# Designing a nanobody against a clostridial helix-turn-helix protein

The target is a helix-turn-helix domain-containing protein from Clostridia.

Target sequence: MYDDKAKIRDELIMTLTAELPVMRARLGMSQEVMASAIGVSRQTYSAIETRTKKMSWTMFMALIAVLDMNEATSVMLDQIPDFIQTIRQLTEKK

Starting nanobody, numbered sequentially along the chain: QVQLVESGGGLVQAEGSLRLSCLVSGDYDDSYSMGWYRQAPGKQREFVARISWSGNLFYADSVRGRFTISKDNSKKTLYLQMGSLQPEDTAVYYCRLAADEDYWGQGTQVTVSS

Predicted starting complex, target first:
């Protein structure tokens, strides 16, 4: 039970990681520019995209905020099945 | 399950204004992404305006500055305030809500005469 949220976060992280190169390309952003936007080094960002390093949940939320600020990538987030709904369930008090 | 019902369309002269409403019935959540699309005869459905799940507002270039999207969560209603209407704005306007799947309304006709 207590690790259910951690498993869900890991699934969301894996889903975003898989989409990230395409979404960054849609924004016209280099890895360096994206890394700067979320406050990490380019090396750290590159390691996330190549799956050498696992994205932290705080990095996940920062990337979601950046992606949702541009219409094209905001629409792409909406199109991933259950993705935004699952994020909302994890982050909202009920 | 969610249902969307648009209203407020009609015939208006150029430079006029209309306010479209989209009433959401069923399982409504404040953070659902919602928007307006339109389809003119013989054309593909095109984006007009959208409120993202985190509250960012987006507009098509053709309507920026003339249309304002908003929502009233207490009334479960999405609005599109359309000003400075032109004949090119003539279309069926559709409300869209992104939840567990995409939901669309039946559409409301807007006709702008010159």
């Amino acid at each position: 039970m207590y690790d259910d949220k951690a498993k869900i976060r890991d699934e969301l992280i894996m889903t975003l990681t898989a989409e990230l190169p395409v979404m960054r390309a849609r924004l016209g952003m280099s890895q360096e520019v994206m890394a700067s936007a979320i406050g990490v080094s380019r090396q750290t960002y590159s390691a996330i995209e190549t799956r050498t390093k696992k994205m932290s949940w705080t990095m996940f939320m920062a990337l979601i905020a950046v992606l949702d600020m541009n219409e094209a990538t905001s629409v792409m987030l909406d199109q991933i099945p259950d993705f935004i709904q699952t994020i909302r369930q994890l982050t909202e008090k009920k | 399950q969610v249902q969307l019902v648009e209203s407020g369309g009609g015939l208006v002269q150029a430079e006029g204004s209309l306010r479209l409403s989209c009433l959401v019935s069923g399982d409504y959540d404040d953070s659902y992404s919602m928007g307006w699309y339109r389809q003119a005869p013989g054309k593909q459905r095109e984006f007009v305006a959208r409120i993202s799940w985190s509250g960012n507002l987006f507009y098509a270039d053709s309507v920026r500055g003339r249309f304002t999207i908003s929502k009233d969560n207490s009334k479960k209603t999405l609005y599109l305030q359309m000003g400075s209407l032109q004949p090119e704005d003539t279309a069926v306007y559709y409300c869209r809500l992104a939840a567990d799947e995409d939901y669309w309304g039946q559409g409301t006709q807007v006709t702008v005469s010159s």

Every structure here is a computed model of the complex, and every binding outcome is a prediction rather than a measurement.

## W53F and A99G

In the binder's CDR2 loop, W53 lies against target I64, D68 and I84 and hydrogen-bonds to D68. A99, in CDR3, grazes target Q85. Does predicted binding rise after W53F and A99G?

No, it falls, and no reliable pose emerges. Losing tryptophan's hydrogen-bond donor or loosening CDR3 could be responsible. The starting design remains the incumbent, the best so far.

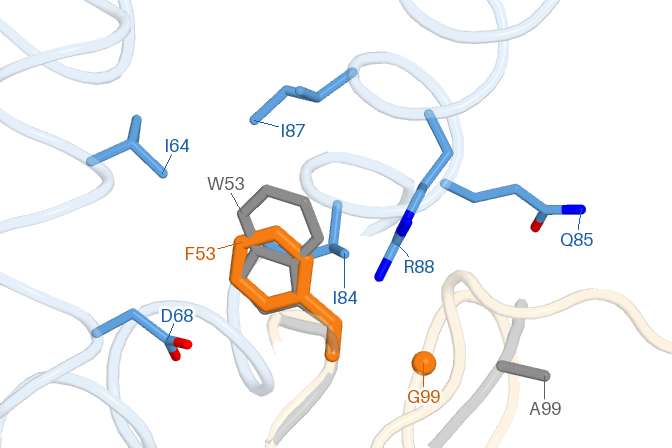
W53F and A99G near target I64, D68, I84 and Q85, with old side chains gray, new ones orange and target residues blue. The close-ups each come from a single predicted structure, whose polar contacts are dashed; the discussion ignores those that don't recur across predictions.

## F58Y and A98L

Binder F58, in CDR2, covers target M69, N70, E71 and S74, while A98, in CDR3, meets target D78. If we introduce F58Y and A98L, does modelled binding go down?

Yes, it drops, and the binder's placement is uncertain. Both side chains grow, so either might crowd the interface.

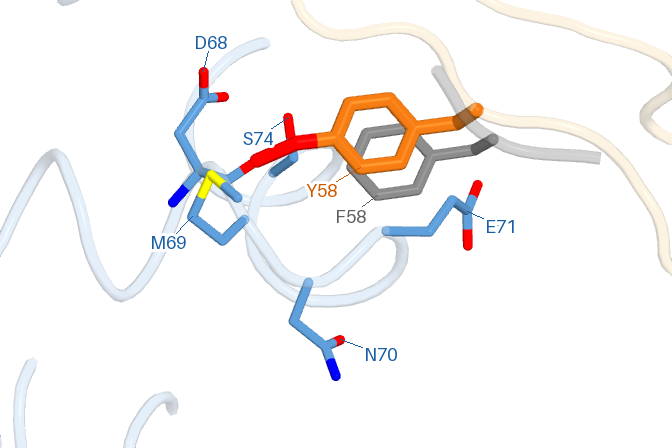
F58Y beside target M69, N70, E71 and S74.

## F58S and R96H

Binder F58 spans the patch around target M69, and R96, in CDR3, just reaches target D78. Is F58S with R96H a predicted upgrade over the incumbent?

No, it is a downgrade, with no trustworthy pose. Serine may offer too little surface to replace the ring, though R96H could also contribute.

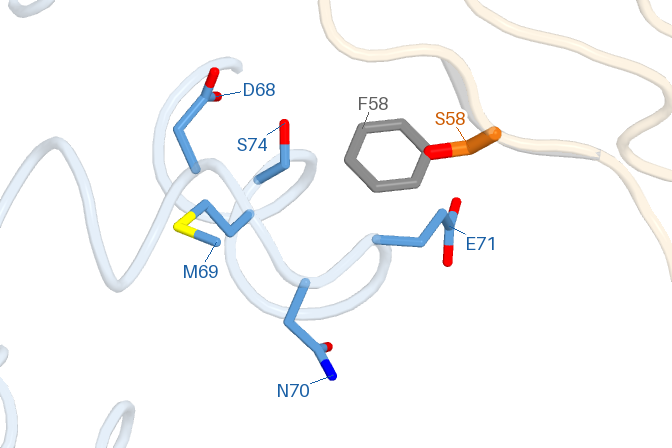
F58S laid onto the incumbent's pose near target M69 and E71.

## D29S, Y32I and R50P

In the binder's CDR1, D29 has no lasting contact and Y32 rests on target Q85. R50, in CDR2, hydrogen-bonds to target S74, touches V75 and forms a salt bridge with D78. Would you expect a stronger or weaker binder from D29S, Y32I and R50P?

Weaker, by prediction, and without a settled pose. Proline is the likeliest culprit, since it supplies neither arginine's charge nor its hydrogen bonds.

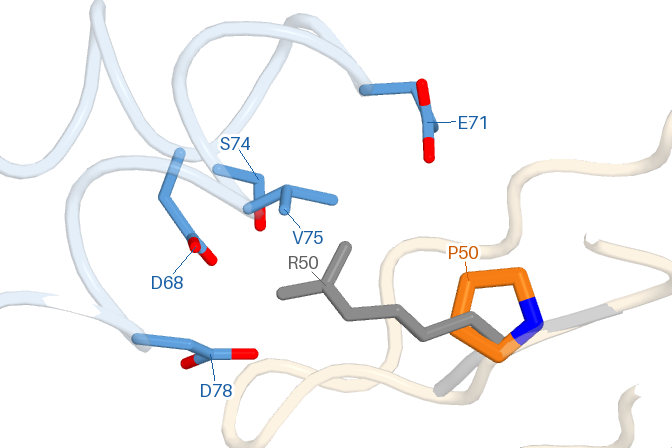
R50P laid onto the incumbent's pose near target S74, V75 and D78.

## D29F, R50K and F58Q

Binder D29 lacks a steady partner, R50 pairs with target D78, and F58 covers target M69. Are D29F, R50K and F58Q predicted to strengthen or weaken binding?

They are predicted to weaken it, leaving the pose unresolved. Lysine keeps the charge but may not reproduce arginine's hydrogen-bond network, although its effect is not isolated.

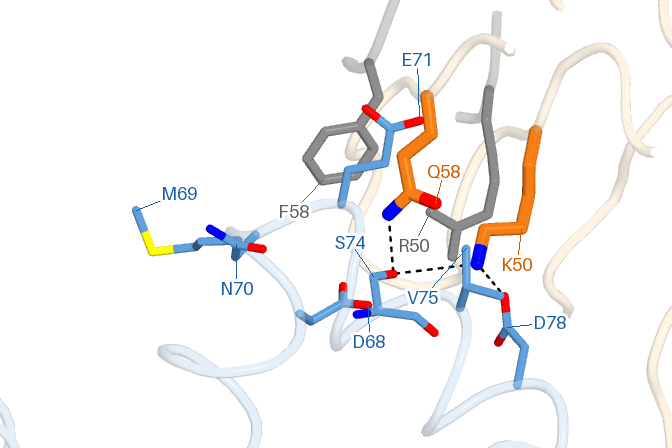
R50K and F58Q with target M69, E71, S74 and D78.

## Y32G, W53F and A99Y

Binder Y32 leans on target Q85, which A99 only brushes, and W53 sits among target I64, D68 and I84. Could Y32G, W53F and A99Y boost predicted affinity?

Yes, by a large margin, and this design becomes the incumbent. Y99 now lies against target Q85, while G32 makes no steady contact. F53 keeps target D68 and I84 and adds a backbone hydrogen bond to R88.

One tyrosine seems to take over from the other. Because W53F also appears in a losing design, its value probably depends on the accompanying substitutions.

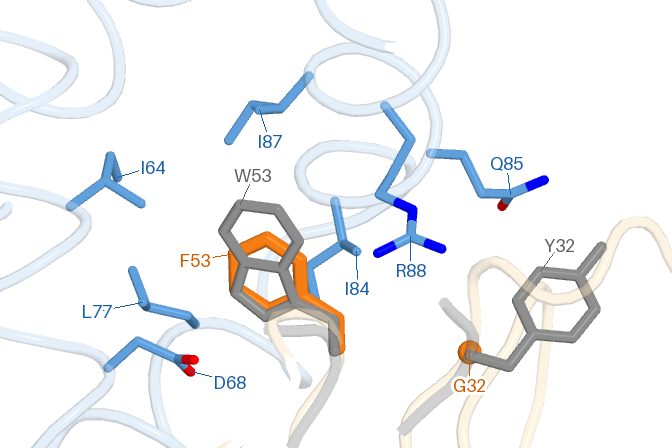
W53F and Y32G near target D68, I84, Q85 and R88.

## F53R and S54T

Binder F53 contacts target D68 and I84, and its CDR2 neighbour S54 hydrogen-bonds to that same aspartate. Does computed binding rise after F53R and S54T?

No, it falls steeply, with no dependable pose. Arginine may fit the ring's site poorly, or threonine's extra methyl may disturb the loop.

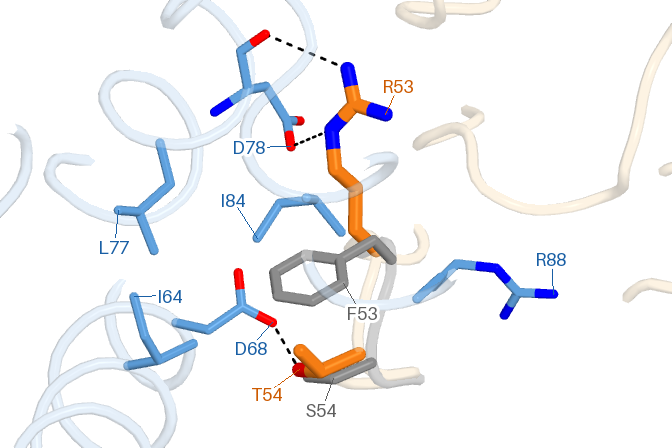
F53R and S54T near target D68, I84 and R88.

## S31A, F53I and F58M

Binder S31, in CDR1, touches target R88, while F53 and F58 cover the patches around target I84 and M69. If we introduce S31A, F53I and F58M, does predicted binding go down?

Yes, it drops sharply, and the binder cannot be placed with confidence. Replacing both rings may cost too much packing.

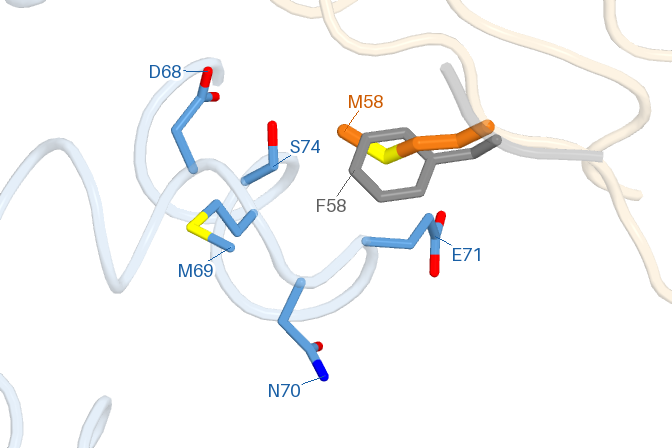
F58M beside target M69, N70, E71 and S74.

## F53M, S54H and F58V

Binder F53, S54 and F58 engage target I84, D68 and M69, respectively. Are F53M, S54H and F58V an upgrade in modelled binding?

No, they are a large downgrade. With no convincing pose, the contacts cannot show which substitution is responsible.

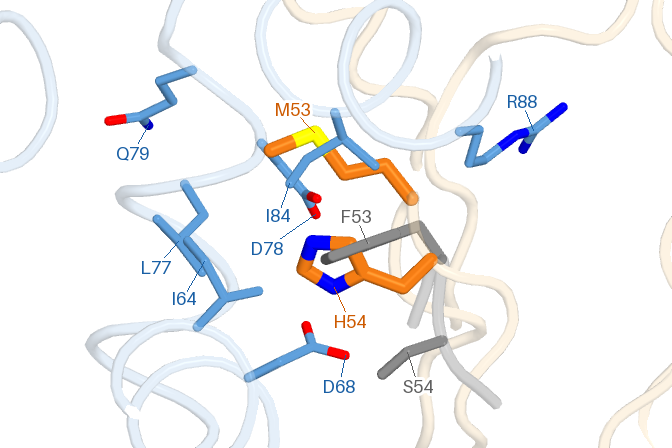
F53M and S54H near target D68, I84 and R88.

## S54L and D100S

Binder S54 hydrogen-bonds to target D68, and D100, in CDR3, skims target Q85. Would you expect S54L and D100S to give a stronger or weaker binder?

Stronger, in the prediction, and both carry forward. L54 trades the hydrogen bond for packing against target D68, S100 lightly touches target D82 and Q85, and F53 gains target I87. Added nonpolar surface may help, as may removing a negative charge near target D82.

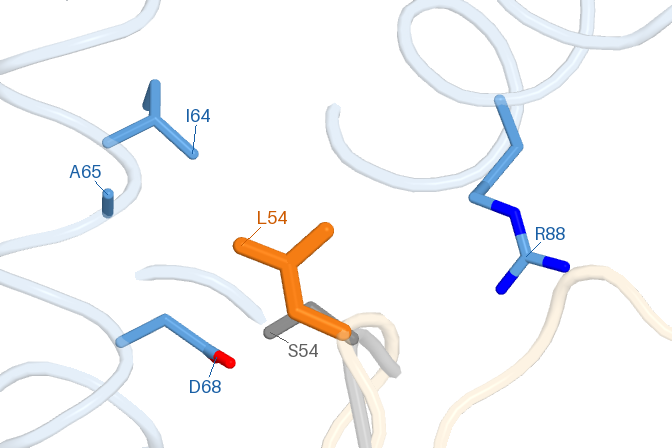
S54L with target I64, A65, D68 and R88.

## G32I

Binder G32 now makes glancing contact with target I84. Is G32I predicted to strengthen or weaken binding?

It is predicted to weaken it. I32 finds no steady partner. Binder D29 gains a salt bridge to target R88 and L54 reaches target A65, but F53 loses its packing and backbone hydrogen bond with target R88. Bulk at position 32 probably rearranges the neighbouring loops unfavourably.

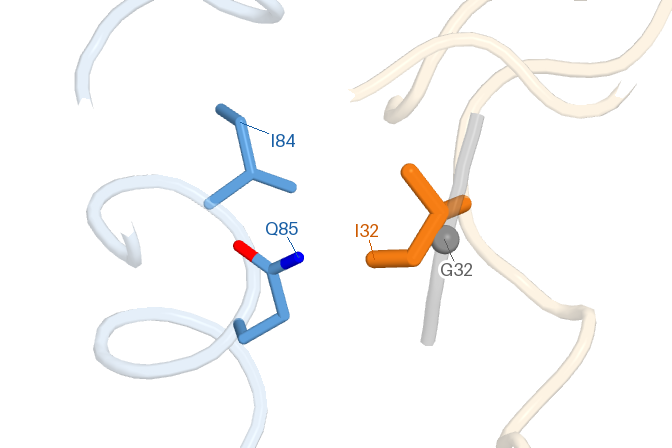
G32I near target I84 and Q85.

## A98V

Binder A98 sets its methyl group against target D78. Could A98V boost predicted affinity?

Yes, it does, and this design becomes the incumbent. V98 still meets target D78, so a slightly larger side chain probably fills the space better. Leucine may have been too large earlier, but it came paired with F58Y.

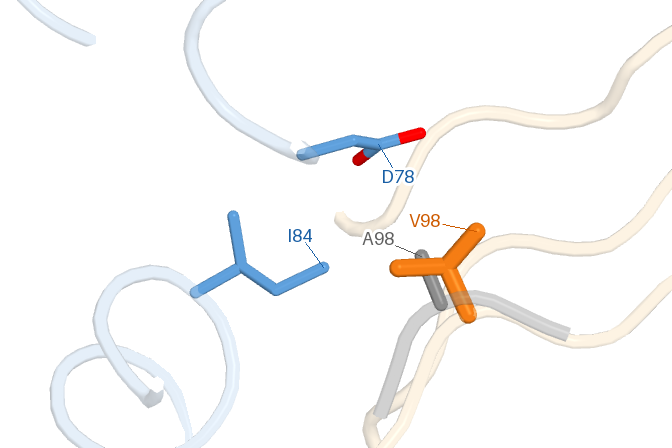
A98V beside target D78 and I84.

## D29T, F53V and F58Y

Binder D29 grazes target Q89 and E92. F53 now contacts target I64, D68, I84, I87 and R88, and F58 still covers target M69. Does predicted binding rise after D29T, F53V and F58Y?

No, it falls a long way, and the pose is unreliable. Valine may be too short to span F53's site, though F58Y, present in an earlier loss, is also suspect.

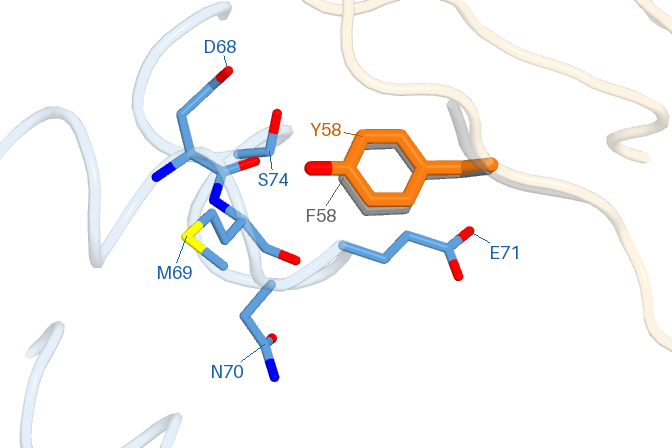
F58Y laid onto the incumbent's pose near target M69 and E71.

## S52Y

Binder S52, in CDR2, hydrogen-bonds to target D68. If we introduce S52Y, does computed binding go down?

Yes, it drops heavily, and no clear pose remains. Tyrosine also has a hydroxyl, but its ring probably holds that group too far out and crowds the site.

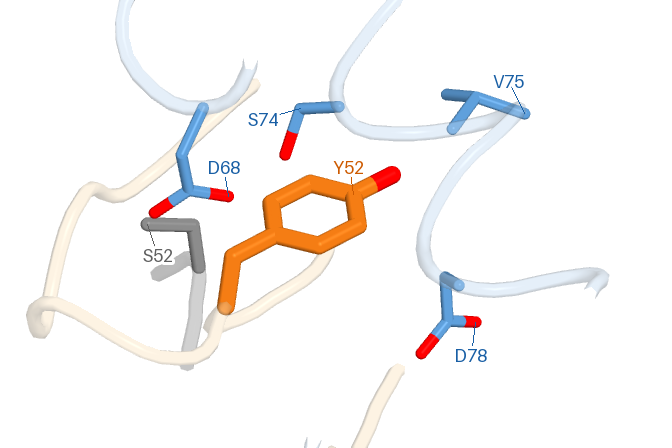
S52Y with target D68, S74, V75 and D78.

## S33K, V98A and Y99F

Binder S33, in CDR1, hydrogen-bonds to target D78, which V98 also touches, and Y99 rests on target Q85. Are S33K, V98A and Y99F a predicted upgrade over the incumbent?

No, they are a large downgrade. K33 bonds to the backbone of target D78, A98 loses steady contact, and F99 keeps target Q85. Although L54 gains contacts, R50 loses its packing on target S74 and V75 and its bond to the S74 backbone. Lysine may displace R50, and undoing A98V probably adds to the cost.

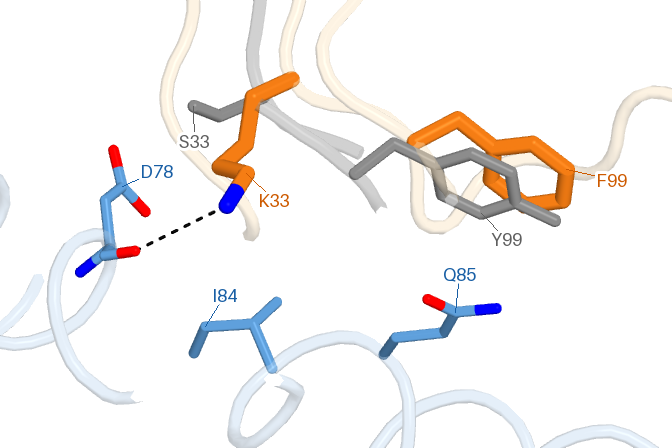
S33K and Y99F near target D78, I84 and Q85.

## S33L and F53L

Binder S33 offers its hydroxyl to target D78, while F53 spreads across the patch around target I84. Would you expect a stronger or weaker binder from S33L and F53L?

Much weaker, as modelled. L33 touches target I84 but loses the hydrogen bond, and L53 retains only target I84 and R88. Binder N56 and V98 also lose their packing on target M69 and D78, respectively. Both the missing bond and the thinner packing plausibly matter.

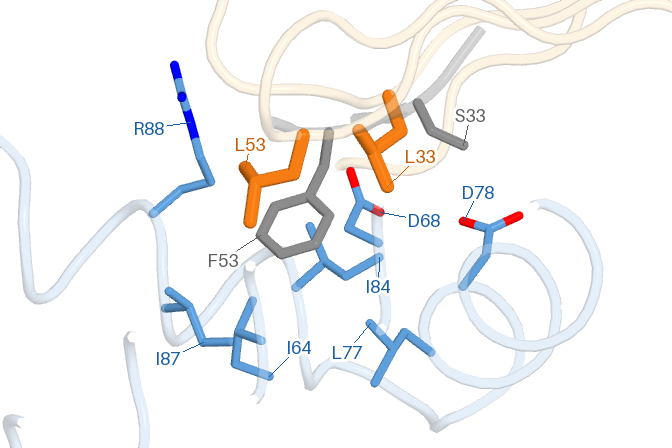
F53L and S33L near target D68, D78, I84 and R88.

## F53K, N56V and F58I

Binder F53 lies between target D68 and R88. N56, also in CDR2, hydrogen-bonds to target D68 and touches M69, and F58 covers target M69, N70, E71 and S74. Are F53K, N56V and F58I predicted to strengthen or weaken binding?

They are predicted to strengthen it, and all three are kept. The pose shifts. K53 lies against target D78 and I84, with backbone-mediated hydrogen bonds to D78 and R88. V56 only brushes target D68, and I58 keeps target M69.

Binder framework residue Y37 gains a hydrogen bond to target E71 and L54 reaches target I84, while S31 and Y99 lose their packing on target R88 and Q85. Lysine may suit the acidic surface near target D78, but no single substitution can take the credit.

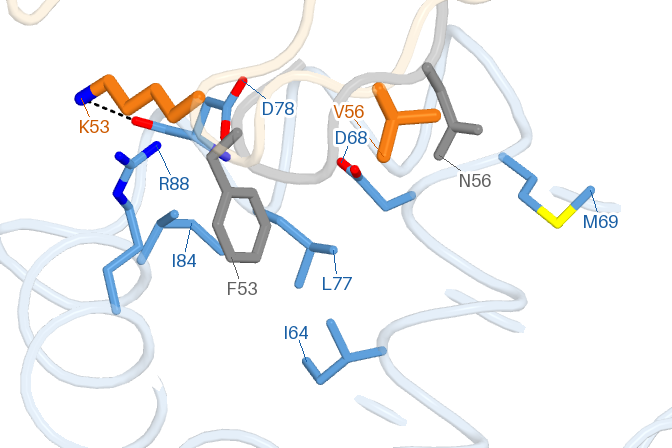
F53K and N56V near target D68, M69, D78, I84 and R88.

## What this target wants from a binder

The best design carries Y32G, F53K, S54L, N56V, F58I, A98V, A99Y and D100S. It has a confidently modelled interface and is predicted to bind far better than the start.

Final sequence: QVQLVESGGGLVQAEGSLRLSCLVSGDYDDSGSMGWYRQAPGKQREFVARISKLGVLIYADSVRGRFTISKDNSKKTLYLQMGSLQPEDTAVYYCRLVYSEDYWGQGTQVTVSS

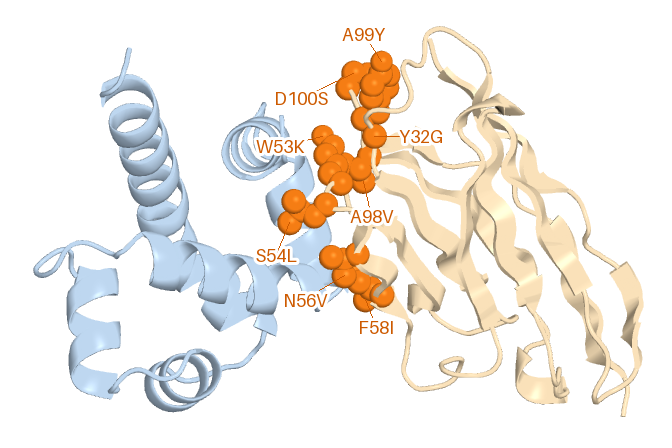
The whole final complex, with the target pale blue, the binder pale orange and side chains that differ from the start as orange spheres.

The predictions favor polar partners for three acidic residues on the target's helices. Target D78 takes a hydrogen bond from binder S33 and a salt bridge from R50, which also holds target S74 and V75. Target D68 pairs with binder S52. Target E71 meets binder Y37 and F47 and forms a salt bridge with binder R96.

Around these, they favor moderate nonpolar bulk, most clearly valine at binder position 98, with leucine at 54 succeeding alongside D100S. Positions 53 and 58 depend on context: two phenylalanines serve one pose, while lysine and isoleucine, together with V56, serve the shifted one.

They argue against bulky side chains at binder positions 52 and 32. Replacing R50 or enlarging S33 also looks costly, although that evidence comes only from combined substitutions.